Q: What surface does the binder cover on this target, a carboxypeptidase from flowering plants?

Target: MMRPLRLVPGLLLLLLSRPAPAPASTVVTHLPGFDGPLPFYLETGYVGVEEDTGAELFYYFVESERSPGADPVLLWLTGGPRCSGFSGLAFEVGPVKYVLAPYDGGLPQLVYNPLSWTKMASIVFLDSPVCSGFSYARDPEGCDVGDYSSSLQVQRFLIKWFTDHPQYLSNPFYIGGDSYAGKVVPLIAQYISEGIEGRQQPVINLKAIWSATL

Starting minibinder: SEEQVRFFVLVQNLILLIDVRMYYGARVANDEEAYEKARKLRRALHGLMRGDPDAVEEFQKAYDEVFG

The two are predicted to dock like this:
């Protein structure tokens, strides 16, 4: 059985060697390893958060299955080695889980998670800080960030994300994460509050923050 | 353009393929070789997106290690 991309490897690499594209989002209807179309709305994309370094944060947005126009929107931050926004989506609170089977080198199998929080909330799973997961900076020195600068980049991400998704702007908004990310959750909330005090638009409807111990 | 849209779709599909394999290797199968191959491919994809020197060659090598 031939692999999907090996028949035309030169053409694929030519397409991928183009200058990095402008940030974009894509509705994902099928996930590798999941049989058939996804029974939930998934969107992934990049948002530029710093022009000088070309820092781009990658996100996974899963819309609530219940009442997405009114249900809470949650930013979920996952920290730690071997973790990313996909970790939150596939291992923590998100809509899919792996089938546990002996690994044979093939494509792992995913199934729907009936315990997902996205049955009643929309969740943005974010690769933060920059250069973790699929988040990256066009200038490699842009990966040199600390808790304050990464938290400011997340606030910039939220401003742009809500600008591009105004249908969720009035929804109650929450920020949470595991203990590795818990240090930055209050800083992000502080930057959101400062933006509101400084009349930055749009106004983010932040209701609460928390961190969970894994 | 239509070509840019196809490029975005290809990159997003590849990201999801890498994610699925990498985190299965890391957290389900405990297969360090599979995890590291996927992690190298992620790094190579970032090199392509930055326009790093030799990025195409490095991406092809990492791609073949995962899918070859």
């Amino acid at each position: 059985m031939m692999r999907p991309l090996r028949l035309v490897p030169g053409l694929l690499l030519l397409l991928l060697s183009r200058p990095a594209p402008a940030p974009a989002s894509t509705v994902v209807t099928h996930l590798p390893g999941f049989d058939g179309p996804l029974p939930f709305y998934l969107e992934t994309g990049y948002v530029g958060v710093e022009e000088d370094t070309g820092a781009e944060l990658f996100y996974y947005f899963v819309e609530s299955e219940r009442s997405p126009g009114a249900d809470p929107v949650l930013l979920w931050l996952t920290g730690g080695p071997r973790c990313s926004g996909f970790s939150g989506l596939a291992f923590e609170v998100g809509p899919v889980k792996y089938v546990l089977a002996p690994y044979d080198g093939g494509l792992p199998q995913l199934v729907y998670n009936p315990l997902s929080w996205t049955k009643m909330a929309s969740i943005v799973f974010l690769d933060s800080p920059v250069c973790s997961g699929f988040s990256y900076a066009r200038d490699p020195e842009g990966c040199d960030v600390g808790d304050y600068s990464s938290s400011l980049q997340v606030q910039r991400f939220l401003i742009k994300w809500f600008t591009d998704h105004p249908q969720y702007l009035s929804n109650p908004f929450y920020i949470g994460g595991d203990s590795y990310a818990g240090k930055v959750v209050p800083l992000i909330a502080q930057y959101i509050s400062e933006g509101i005090e400084g009349r930055q638009q749009p106004v983010i409807n932040l209701k609460a923050i928390w961190s969970a111990t894994l | 353009s239509e070509e840019q849209v196809r490029f975005f779709v290809l990159v997003q599909n590849l990201i999801l393929l890498i994610d699925v394999r990498m985190y299965y290797g890391a957290r389900v199968a405990n297969d360090e070789e599979a995890y590291e191959k996927a992690r190298k491919l992620r790094r190579a994809l970032h090199g392509l997106m930055r326009g790093d020197p030799d990025a195409v060659e490095e991406f092809q090598k990492a791609y073949d290690e995962v899918f070859g």

A: Its three helices cover a patch rich in aromatic residues and a leucine-rich stretch near the target's N-terminus. All structures and binding outcomes here are computed, not measured. Each variant mutates the reference, the best binder so far, and replaces it only if predicted to improve on it.

Q: Binder Glu3 grazes target Leu15, and binder Arg27 rests on target Phe91. What do E3P and R27V do?

A: Together they are predicted to weaken binding. Val27 still meets Phe91, but Pro3 makes no lasting contact, and binder Leu16 loses target Pro32. Proline may disturb the first helix, though neither mutation is isolated.

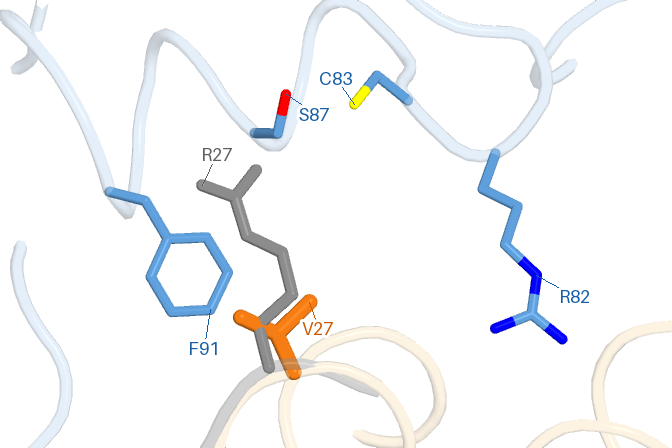
R27V near target Arg82 and Phe91, with the old side chain gray, the new one orange and target residues blue. The close-ups each come from a single predicted structure, whose polar contacts are dashed; only those that persist from model to model count as bonds in the text.

Q: What about Q12T, L17R and Q60K? Gln12 touches target Thr26 and hydrogen-bonds to Thr44, Leu17 meets target Pro32, and Gln60 meets target Leu13.

A: The trio is predicted to strengthen binding and becomes the reference. Thr12 keeps only Thr26, Arg17 keeps Pro32, and Lys60 has no stable partner. Binder Val28 gains target Leu100, but the contacts hardly explain the improvement.

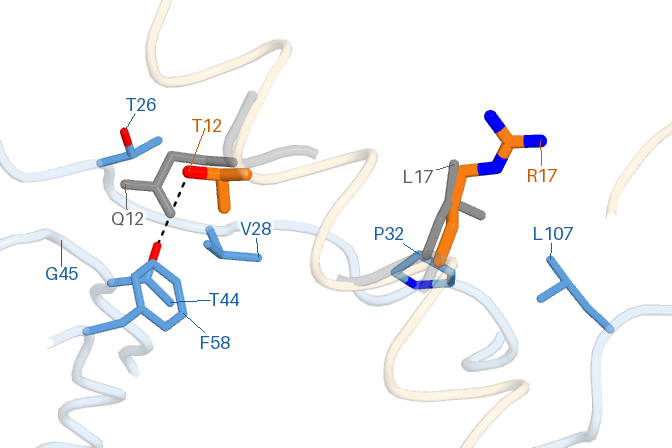
Q12T and L17R with target Thr26, Pro32 and Thr44.

Q: How do V11K, T12A and M49I fare? Val11 has no regular partner and Thr12 touches target Thr26. Met49 lies against target Tyr46 and Tyr136, with a backbone hydrogen bond to Arg138.

A: They are predicted to diminish binding sharply. The binder can no longer be placed reliably, so contacts cannot identify the cause.

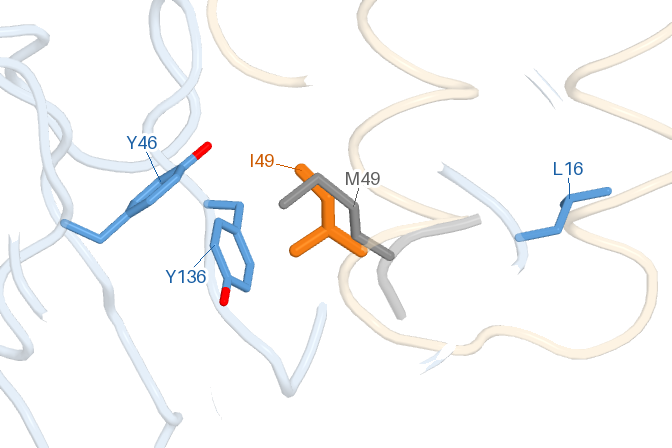
M49I among target Leu16, Tyr46 and Tyr136.

Q: And M49I alone, beside those same target tyrosines?

A: It too is predicted to weaken binding greatly, leaving the complex uncertain. With its present neighbors, this second-helix position may accommodate flexible methionine more easily than branched isoleucine.

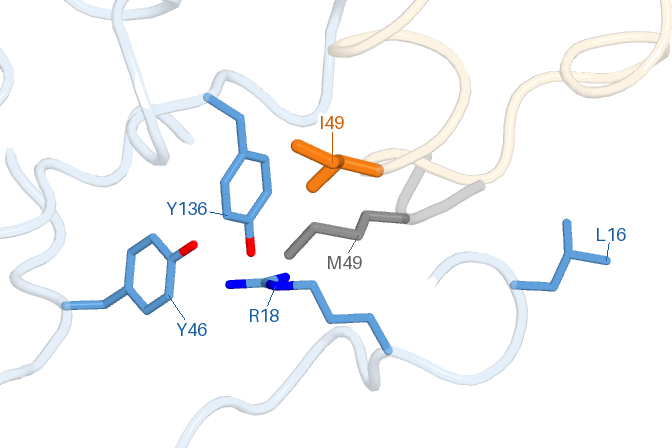
M49I with target Arg18, Tyr46 and Tyr136.

Q: Binder Phe7 touches target Leu15, while binder Asp19 hydrogen-bonds to target Tyr60 and lies against Phe86 and Phe134. What follows from F7M and D19F?

A: The pair is predicted to diminish binding severely, and no dependable arrangement emerges. Phenylalanine cannot accept Tyr60's hydrogen bond and may crowd the site, although F7M could contribute.

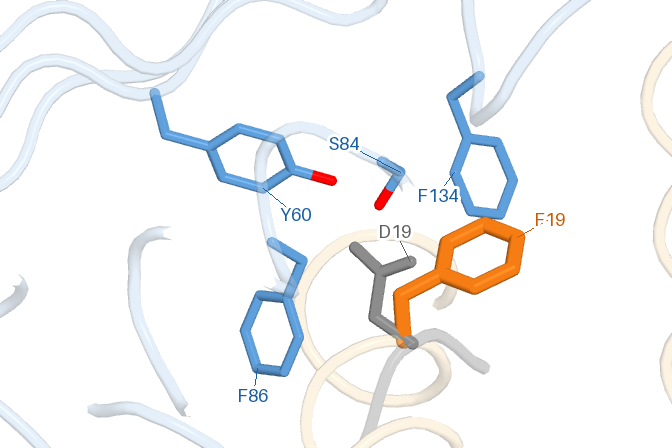
D19F, overlaid on the earlier design's pose, with target Tyr60, Phe86 and Phe134.

Q: What of H46N and R50K? His46 touches target Phe134 and Tyr136 and hydrogen-bonds to the Phe134 backbone. Arg50 lies along target Tyr136, Arg138 and Pro140.

A: This variant is predicted to weaken binding greatly, with the binder's position left in doubt. Both replacements are smaller and may cover this loop less well.

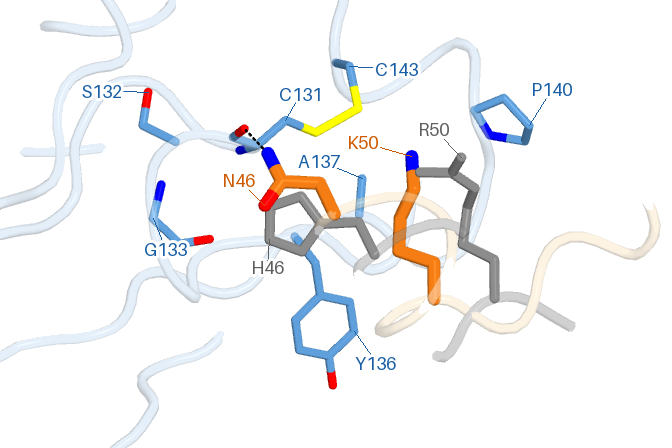
H46N and R50K near target Gly133, Tyr136 and Pro140.

Q: Suppose His46, with that backbone bond and those aromatic neighbors, changes alone through H46I?

A: That is predicted to boost binding, giving a new reference. Ile46 keeps both target rings without the hydrogen bond, suggesting that nonpolar contact matters more here. Nearby, binder Met49 loses its backbone bond to target Arg138.

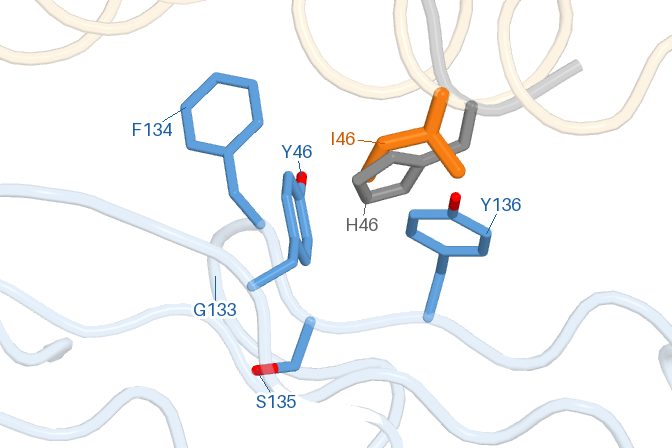
H46I beside target Phe134 and Tyr136.

Q: Binder Asn13 brushes target Pro32, and binder Met49 still meets target Tyr46 and Tyr136. What happens with N13D and M49I?

A: They are predicted to strengthen binding, and both enter the reference. Asp13 still only brushes Pro32, Ile49 keeps Tyr136, and binder Arg50 gains a hydrogen bond to the target's Ala137 backbone. Since M49I alone fared badly earlier, its effect seems to depend on context: Ile46, one helical turn away, may accommodate it, or Asp13 may compensate.

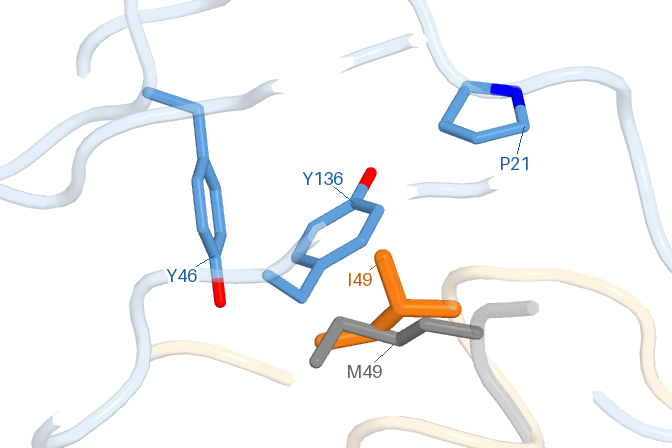
M49I with target Pro21, Tyr46 and Tyr136.

Q: Binder Leu48 rests against target Leu15. What does L48P do?

A: It is predicted to diminish binding drastically, and no trustworthy complex forms. Proline lacks the backbone NH that a helix needs, so it probably distorts the second helix.

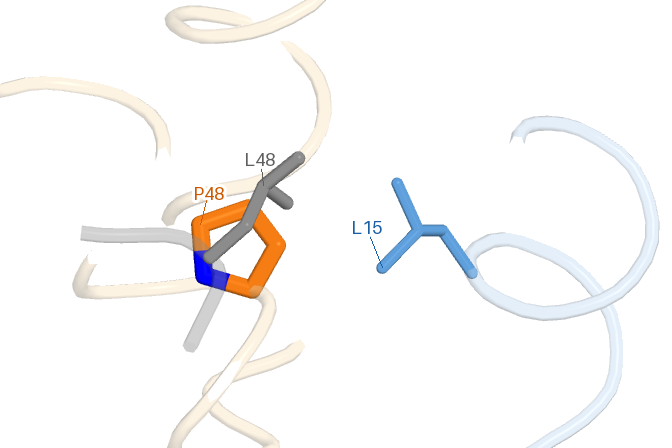
L48P beside target Leu15.

Q: Binder Tyr23 touches target Cys83, Phe86 and Phe91 and hydrogen-bonds to Ser84. How does Y23W compare?

A: Binding is predicted to stay about the same. Trp23 retains those partners and reaches target Arg82, so the larger ring apparently fits without adding much.

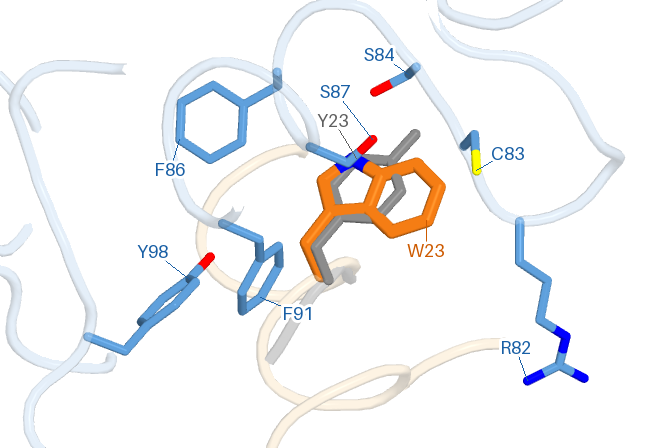
Y23W among target Arg82, Ser84, Phe86 and Phe91.

Q: And Y23V, replacing that same ring and its hydroxyl?

A: Again, little change in binding is predicted, and Tyr23 stays. Val23 loses the Ser84 bond and meets target Phe86, Ser87 and Tyr98, while binder Arg27 gains a salt bridge to target Glu92. These contacts may offset the loss, and neither ring nor hydrogen bond seems essential.

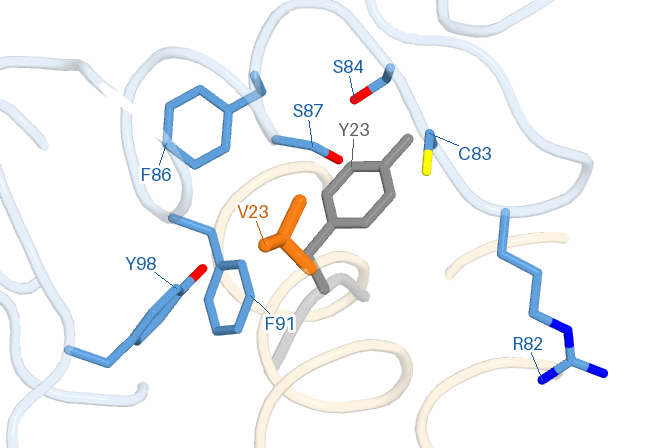
Y23V among target Ser84, Phe86, Ser87 and Tyr98.

Q: Binder Glu3 now skims target Leu14. What does reversing its charge with E3K do?

A: It is predicted to leave binding essentially unchanged. Lys3 lies more fully against Leu14, but that nonpolar neighbor presumably favors neither charge.

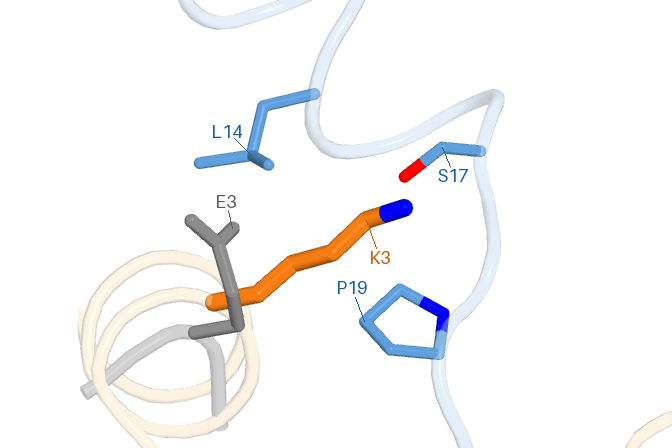
E3K near target Leu14, Ser17 and Pro19.

Q: What about D13V and K60W? Asp13 has only slight contact with target Pro32, as Lys60 has with target Leu12.

A: Together they are predicted to weaken binding severely, with no reliable placement of the binder. Such faint contacts do not explain it. Replacing two charges with hydrophobic groups might disturb the fold or favor competing orientations.

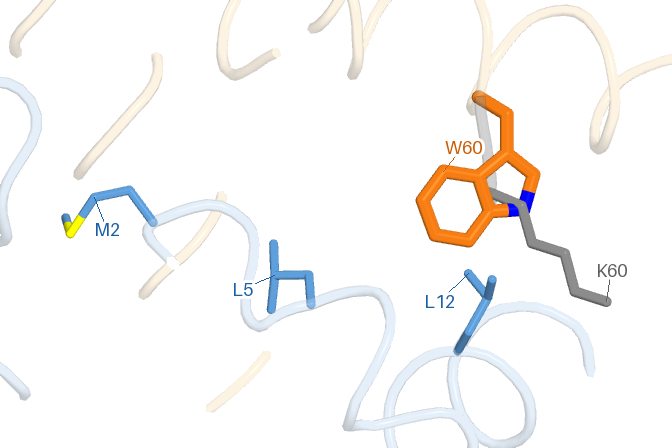
K60W near target Met2, Leu5 and Leu12.

Q: Binder Val9 just reaches target Thr26. How does V9Y fare?

A: Predicted binding holds roughly steady. Tyr9 makes fuller contact with Thr26, but probably buries too little surface to matter.

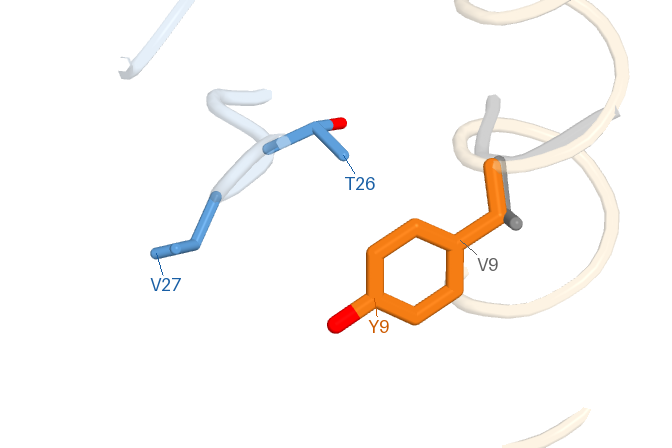
V9Y beside target Thr26 and Val27.

Q: Binder Asp19 still hydrogen-bonds to target Tyr60, between Phe86 and Phe134. What does D19L do?

A: It is predicted to diminish binding greatly, leaving the docking unresolved. Leucine is close to aspartate in shape but cannot accept a hydrogen bond. Alongside the D19F variant, this suggests that Tyr60 needs a polar partner despite its greasy surroundings.

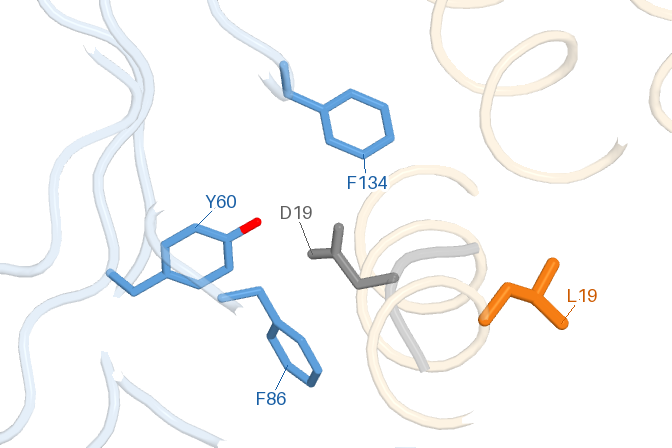
D19L, overlaid on the earlier design's pose, with target Tyr60, Phe86 and Phe134.

Q: Binder Arg27 leans on target Phe91, and binder Leu48 on target Leu15. What comes of R27K and L48F?

A: No clear change in binding is predicted. Lys27 keeps Phe91, and Phe48 moves to target Leu16. Each preserves its predecessor's character, positive or hydrophobic, which may explain the tolerance.

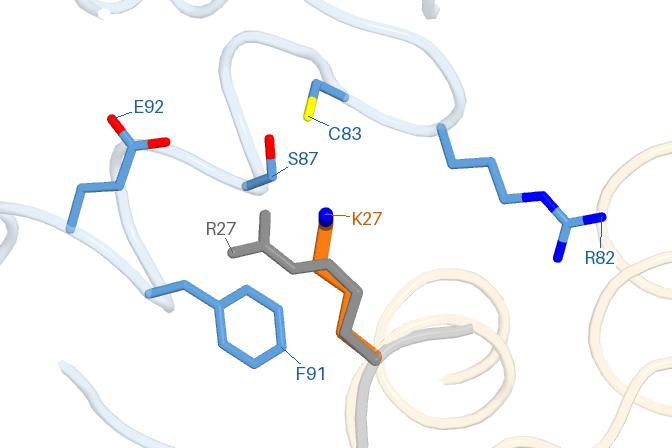
R27K near target Phe91 and Glu92.

Q: What about F7L and Y24F? Phe7 touches target Leu15. Tyr24 sits among target Tyr98, Tyr103 and Pro108, hydrogen-bonding to the Ala101 backbone and, through its own backbone, to Tyr98.

A: The pair is predicted to boost binding and becomes the reference. Leu7 meets target Leu12, Leu15 and Leu16. Phe24 gives up the Ala101 bond, keeps the other contacts and nestles against target Ala101 and Pro102. Better nonpolar fit is plausible at both sites, but their contributions cannot be separated.

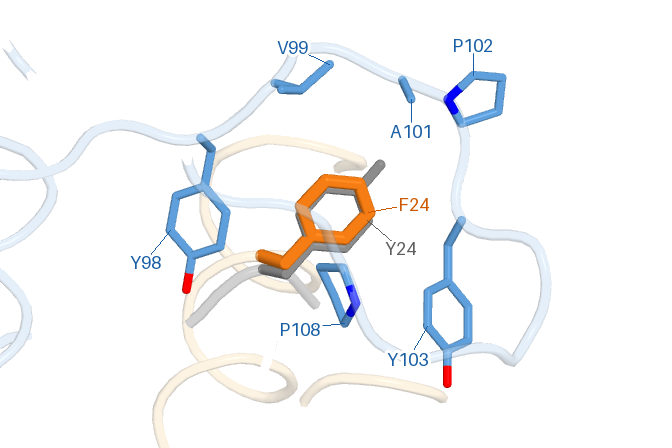
Y24F among target Tyr98, Ala101, Pro102, Tyr103 and Pro108.

Q: Which design comes out best overall?

A: That one, carrying F7L, Q12T, N13D, L17R, Y24F, H46I, M49I and Q60K. It is predicted to bind far more strongly than the start, with a confidently modelled interface.

Final binder: SEEQVRLFVLVTDLILRIDVRMYFGARVANDEEAYEKARKLRRALIGLIRGDPDAVEEFKKAYDEVFG

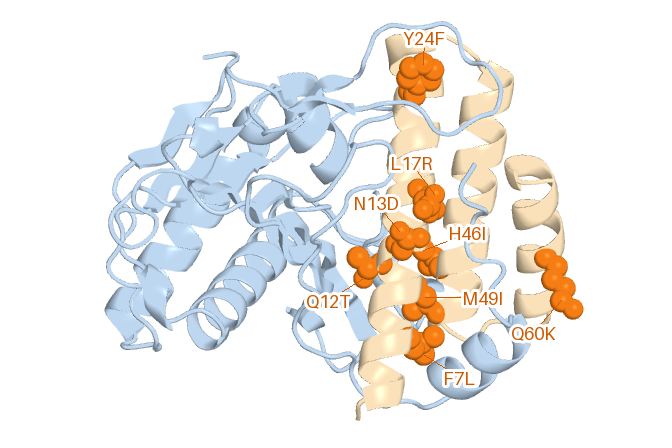
The whole final complex, with the target pale blue, the binder pale orange and side chains that differ from the start as orange spheres.

Q: So what does this target want from a binder?

A: The predictions favor a largely nonpolar face around a polar anchor, binder Asp19 bonded to target Tyr60. Binder Ile15, Leu16 and Val20, never varied, surround it and cover target Phe58, Pro32 and Phe86 respectively.

They also favor isoleucine at binder position 46, against target Phe134 and Tyr136. Ile49 is supported only in a background containing Ile46 and Asp13. As a pair, binder Leu7 and Phe24 suit the target's leucine stretch and its Tyr98 to Pro108 loop. Binder position 23 accepts tyrosine, tryptophan or valine, while the single mutations at 3 and 9 make little difference.

The predictions disfavor hydrophobic replacements for binder Asp19, proline within the second helix, and the combinations H46N with R50K and D13V with K60W.